# Substitutions in a nanobody against a Bacillota phosphatase

The target is a protein-arginine (tyrosine) phosphatase from Bacillota. The site on it consists of several loops and neighbouring helices, offering exposed aromatic and aliphatic side chains along with a stretch rich in aspartate.

Target sequence: MNILFVCTGNTCRSPMAQALLEEVAKEKGLDIKVKSAGIFALDGQEASKNAIEVLKSEGIDLRDHRARIIYRDLLEEADLILTMGISHKRVLLSKFDFIQGKIYTLKEYAYGKEEDIDDPFGGDIQAYDKAKVEIKEALKEMVKQWK

Starting nanobody (VHH): QVQLVESGGGLVQPGGSLRLSCAASGFSFLTYKGYYMGWFRQAPGQGLEAVAAINRNDGRTYYADSVKGRFTISRDNSKNTLYLQMNSLRAEDTAVYYCAVALLRTGRLRTWSFYWGQGTLVTVSS

Co-folded model of the target and the binder:
């Protein structure tokens, strides 16, 4: 099962979501592959300093993350596309109609509510920690639904 | 009402040059806080490819490996216009080129709005 997380720059929310789900998959022995990408990602850019810092408390080293631009083959390979916000979902649907039926916001997929994970961009470490907690709780709910 | 209008596409011989322009309205390059803007392209039968982009906040740029050293992204804040200078054009550069912008919106939550132009065709052929 191939899962793709999407945000704007692939330096904040979606790298955290990828890493947190990869850790859960390893712990639970789930047969999933996780990737992340950004609609305006600058290929090869590192995760933000604050994203790296808040994932340390989860025992996760995000320093090896490299931002990836979104492209058609990445969307085709994914079985499930989870966006950090509503605007990401709308943009992708406007450009790629074939993803209808496999794209959701993370909160929509986890809770049935089409909502954003608040963007910590330009915020302090507490904003990043809040985003991390929101992502982690949504992922926990999502994995629970997978039996 | 954010709008993006591309111009400057056309037919050019291999080795030639073109300059694409993207006139933006509905926000100011100079005063708006928090945006990305850039150029994407799509060749027939190919996926969408990012060509070049710029982050307003840190000034970082991106160029696809296939265009590095040949293409230059730039902007003119006084004209609210983004440019793509394309030199040493090759047949594989043939595509529809799209101007795009992501604007950070502030409200109850911080979100991004995405806007795209209709595209301009560049054909590189003898």
């Amino acid at each position: 099962m191939n899962i793709l997380f999407v945000c704007t720059g692939n330096t904040c929310r979606s790298p955290m979501a990828q890493a947190l789900l990869e850790e859960v998959a390893k712990e639970k022995g789930l047969d999933i592959k996780v990737k992340s990408a950004g609609i305006f990602a600058l290929d090869g850019q590192e995760a933000s300093k604050n994203a790296i810092e808040v994932l340390k408390s989860e025992g996760i080293d995000l320093r090896d993350h490299r931002a990836r631009i979104i492209y058609r083959d990445l969307l085709e390979e994914a079985d499930l596309i989870l966006t950090m916000g509503i605007s990401h979902k709308r943009v992708l649907l406007s450009k790629f109609d074939f993803i209808q039926g496999k794209i959701y916001t993370l909160k929509e997929y986890a809770y049935g509510k089409e909502e954003d994970i608040d963007d910590p961009f330009g915020g302090d470490i507490q904003a990043y920690d809040k985003a991390k907690v929101e992502i982690k709780e949504a992922l926990k709910e999502m994995v629970k639904q997978w039996k | 009402q954010v709008q993006l209008v591309e111009s400057g596409g056309g037919l050019v011989q291999p080795g030639g040059s073109l300059r694409l322009s993207c006139a933006a309205s509905g926000f100011s390059f100079l005063t708006y806080k928090g945006y990305y803007m850039g150029w994407f392209r799509q060749a027939p039968g190919q996926g969408l490819e990012a060509v070049a982009a710029i982050n307003r906040n840190d000034g970082r740029t991106y160029y696809a490996d296939s265009v590095k050293g040949r293409f230059t992204i730039s902007r003119d804040n006084s004209k609210n216009t983004l440019y793509l200078q394309m030199n040493s054009l090759r047949a594989e550069d043939t595509a529809v080129y799209y101007c795009a912008v992501a604007l950070l919106r502030t409200g109850r939550l911080r979100t991004w709005s995405f806007y795209w132009g209709q595209g301009t065709l560049v054909t590189v052929s003898s």

Numbering runs sequentially along each chain and follows no antibody scheme. All structures and binding changes here come from computed predictions for each variant, and none is measured.

In the starting model, the binder's CDR1 meets target T8 and F40, and CDR2 lies against target L42 and D43. CDR3 spans from target F40 to the S87 helix and the loop from D118 to F121, and framework residues add further contacts. Each trial makes one substitution in the baseline, the best design so far.

## Trial 1: A100W

Binder A100, in CDR3, only grazes target F40. With tryptophan in its place, the target is predicted to be engaged far worse than by the baseline, so alanine stays. The variant has no reliable pose, but a plausible reason is that the large indole cannot fit where a methyl group sat.

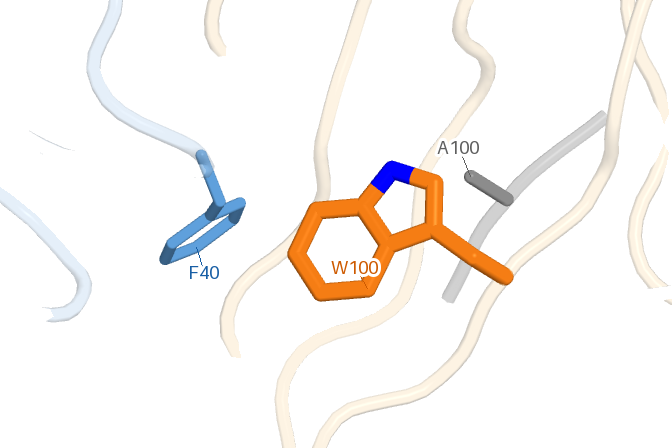
A100W beside target F40, with the old side chain gray, the new one orange and the target residue blue. In every panel, a dashed line is a polar contact in that particular model; the text counts only contacts that most of the models share.

## Trial 2: F114P

Binder F114, in CDR3, nestles among target T8, I39, F40, S87, H88 and V91. Predicted binding after the change to proline is greatly reduced, and the baseline stands. No dependable arrangement of the complex emerges. Proline removes the aromatic ring and constrains the backbone, and either could be costly.

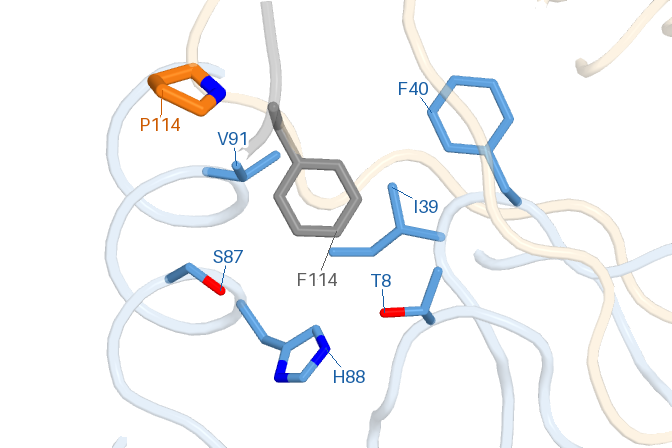
F114P laid onto the earlier design's pose, with target T8, I39, F40, S87, H88 and V91.

## Trial 3: Y62R

Binder Y62, in CDR2, rests against target L42 and D43. The computed affinity with arginine roughly equals that of the baseline, which keeps its tyrosine. R62 touches the same residues, while binder L48 loses contact with target F96. The flat guanidinium group may be a passable stand-in for the ring.

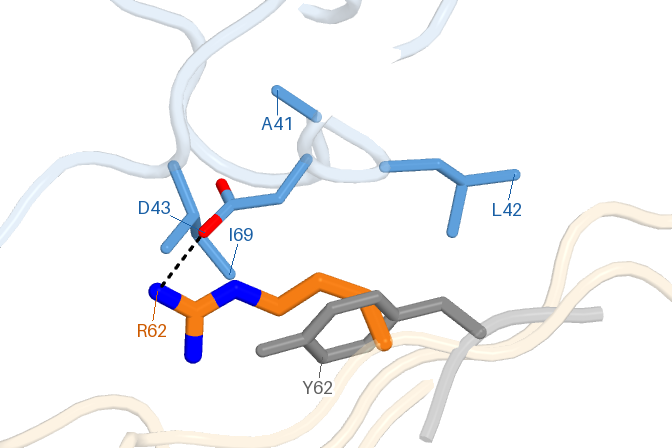
Y62R with target A41, L42, D43 and I69.

## Trial 4: R60S

Binder R60, in CDR2, has only glancing contact with target L42 and Q45. With serine, the binder is expected to hold the target less firmly, so arginine remains. The pose is uncertain. Serine may lack the necessary reach, though such light contacts hardly explain the loss.

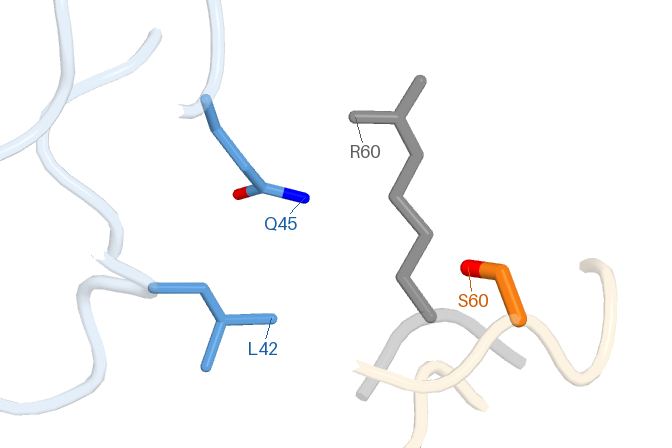
R60S with target L42 and Q45.

## Trial 5: T111P

Binder T111, in CDR3, brushes target D116 and is changed to proline. What follows for predicted binding is impairment, and the substitution is dropped. New contacts cannot be assigned with confidence. Binder R110 and W112 both hydrogen-bond to the target through their backbones, so a proline between them may distort that segment.

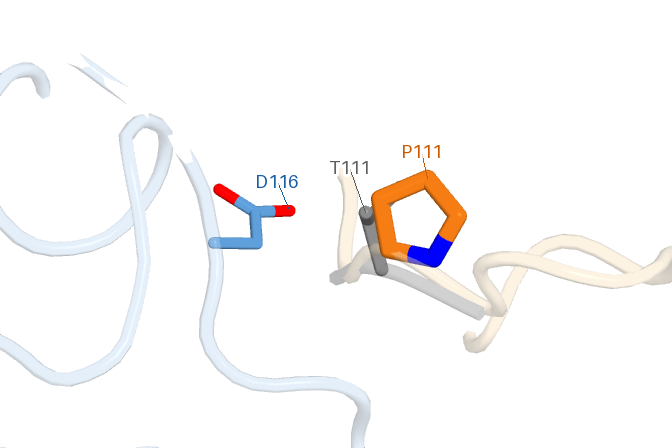
T111P with target D116.

## Trial 6: F114L

Leucine replaces binder F114, whose ring lies between the target's F40 loop and S87 helix. The prediction makes this a large setback, and phenylalanine is retained. There is no trustworthy pose to inspect. Since leucine is also hydrophobic, the position seems to need the ring's size or flatness too.

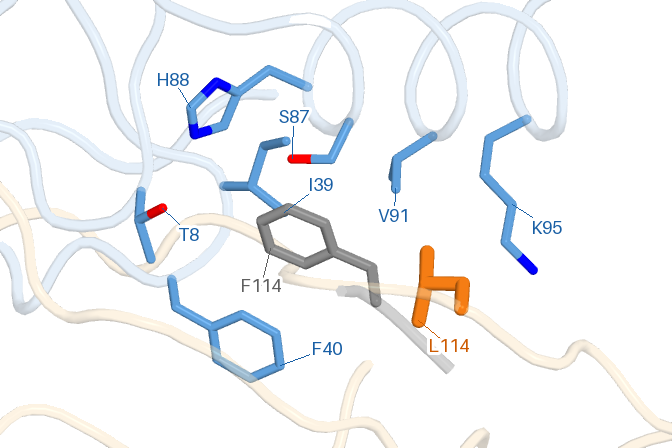
F114L laid onto the earlier design's pose, with target T8, I39, F40, S87, H88, V91 and K95.

## Trial 7: Y36I

Binder Y36, in CDR1, leans on target T8 and F40. With isoleucine in place, modelled engagement is worse than for the baseline, so tyrosine stays. The complex is not confidently placed. A shorter, branched side chain probably cannot cover the same surface.

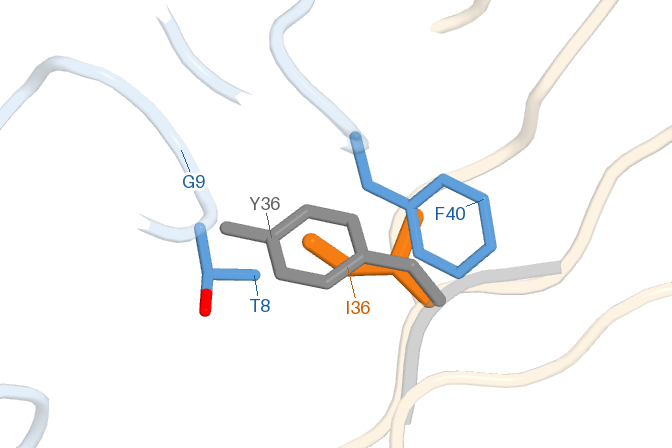
Y36I with target T8, G9 and F40.

## Trial 8: Y62K

Lysine takes the place of binder Y62 against target L42 and D43. Predicted binding is reduced, leaving the baseline unchanged, and the variant's contacts are unresolved. Arginine is tolerated here with the same charge, which suggests that a flat group matters more than a positive charge near target D43.

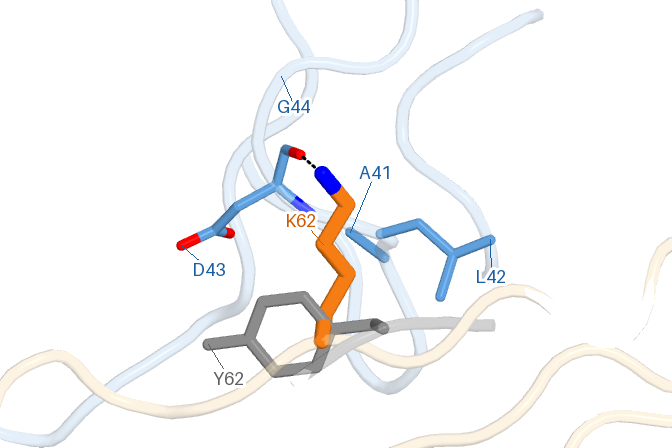
Y62K with target A41, L42, D43 and G44.

## Trial 9: F114D

Binder F114, whose neighbours include the nonpolar target residues I39, F40 and V91, becomes aspartate. The computed affinity trails far behind that of the baseline, which is kept. No convincing pose is found. Aspartate likely gives up the ring's packing while bringing a charge that is costly to bury.

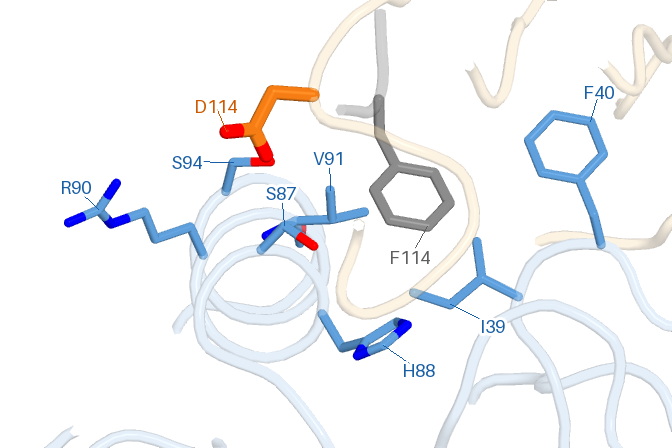
F114D laid onto the earlier design's pose, with target I39, F40, S87, H88, R90, V91 and S94.

## Trial 10: Y36K

Lysine replaces the ring of binder Y36 beside target T8 and F40. The binder is predicted to hold the target less firmly, and the substitution is set aside. Its placement is unclear, but a flexible, charged chain seems a poor partner for the target's phenyl ring.

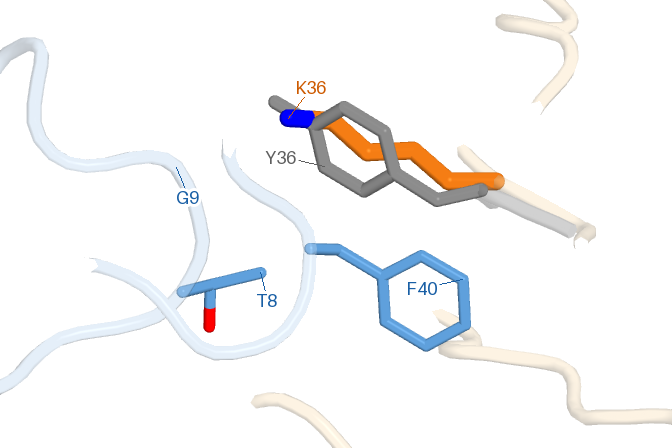
Y36K with target T8, G9 and F40.

## Trial 11: L109K

Binder L109, in CDR3, lies against target D118 and is changed to lysine. The computed result is essentially no net effect on binding, so the baseline stands. K109 hydrogen-bonds to the backbone of target D116 but also approaches the like charge of target K107. The two effects may cancel.

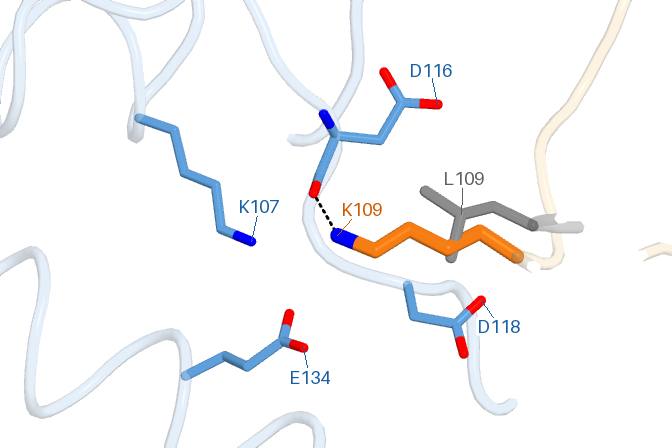
L109K with target K107, D116, D118 and E134.

## Trial 12: G34Y

Binder G34, in CDR1, makes no consistent contact with the target. Tyrosine here is predicted to be an improvement, and G34Y joins the baseline. The new ring settles against target F121 and G122. Elsewhere, binder R60 gains contact with target Q45, and binder R110 hydrogen-bonds to the backbone of target D119. The benefit probably comes from covering loop surface that glycine cannot reach.

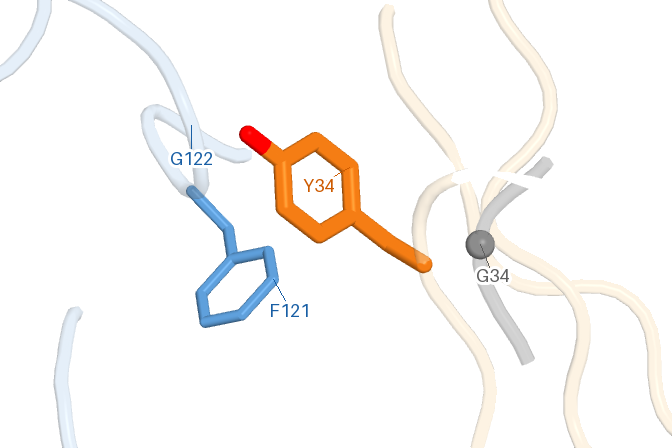
G34Y with target F121 and G122.

## Trial 13: L109I

In the baseline carrying G34Y, isoleucine replaces binder L109 next to target D118. The target is predicted to be engaged better, and L109I is carried forward. I109 touches both target D116 and D118, although the bond from binder R110 to the target D119 backbone is lost. Branching nearer the main chain may fit this loop more closely, without the repulsion that lysine meets.

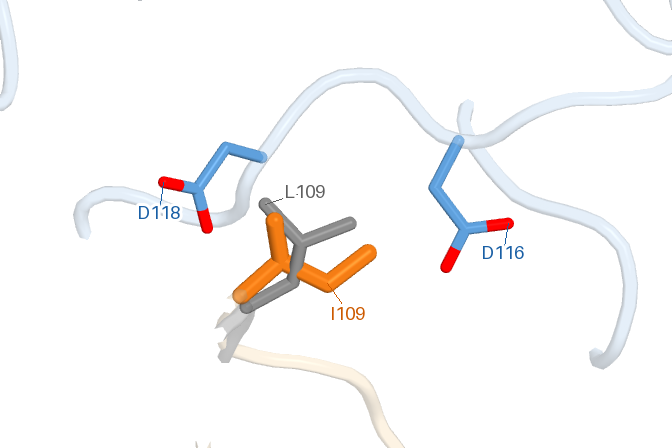
L109I with target D116 and D118.

## Trial 14: Y36W

Tryptophan replaces binder Y36 at target T8 and F40. Predicted binding falls far below that of the baseline with G34Y and L109I, so tyrosine remains. The variant yields no reliable pose. Aromatic character alone appears insufficient: the indole may be too bulky, or the tyrosine hydroxyl may matter in a way the contacts do not reveal.

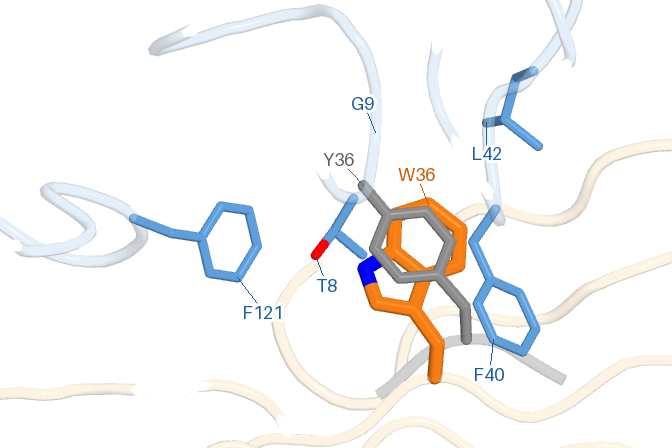
Y36W with target T8, G9, F40, L42 and F121.

## Trial 15: A53L

Binder A53, in CDR2, just reaches target L42. The computed affinity conferred by leucine exceeds that of the baseline, and A53L is kept. L53 rests against target F40, so the longer side chain likely fills spare room beside that ring.

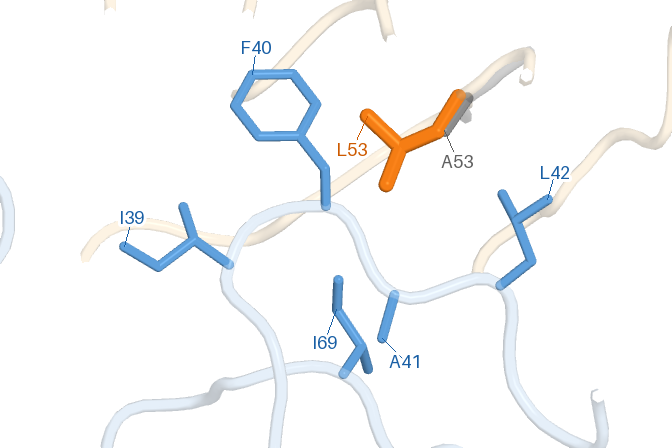
A53L with target I39, F40, A41, L42 and I69.

## The design with G34Y, A53L and L109I

The best design of the series is: QVQLVESGGGLVQPGGSLRLSCAASGFSFLTYKYYYMGWFRQAPGQGLEAVALINRNDGRTYYADSVKGRFTISRDNSKNTLYLQMNSLRAEDTAVYYCAVALLRTGRIRTWSFYWGQGTLVTVSS

Its predicted binding is far better than that of the starting nanobody, and its interface is modelled with moderate confidence.

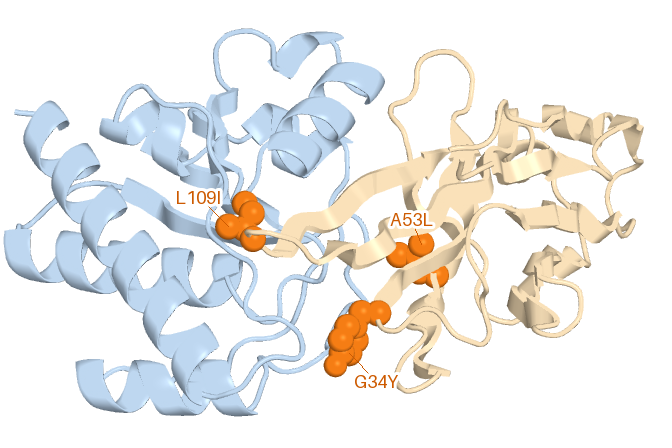
The whole final complex, with the target pale blue, the binder pale orange and the side chains from G34Y, A53L and L109I as orange spheres.

## What this target wants from a binder

The predictions favor a closely fitted, largely nonpolar cradle around target F40, formed by binder Y36, F40, L53, A100, A102 and F114. Phenylalanine is strongly preferred at binder position 114 over proline, leucine or aspartate, and tyrosine at 36 outranks isoleucine, lysine and especially tryptophan. Room for added bulk appears to be local: leucine helps at 53, whereas tryptophan at 100 is heavily penalized.

Along the target loop from D116 to G122, the predictions favor tyrosine at binder position 34 and isoleucine at 109, with binder R110, T111 and W112 supplying hydrogen bonds. Proline at 111 is disfavored.

Near target L42, D43 and Q45, they favor arginine over serine at binder position 60 and a flat group, tyrosine or arginine, at 62. Adding positive charge beside the target's aspartates, at binder position 62 or 109, brings no predicted gain. The favored changes instead extend uncharged contact while leaving the existing aromatic side chains in place.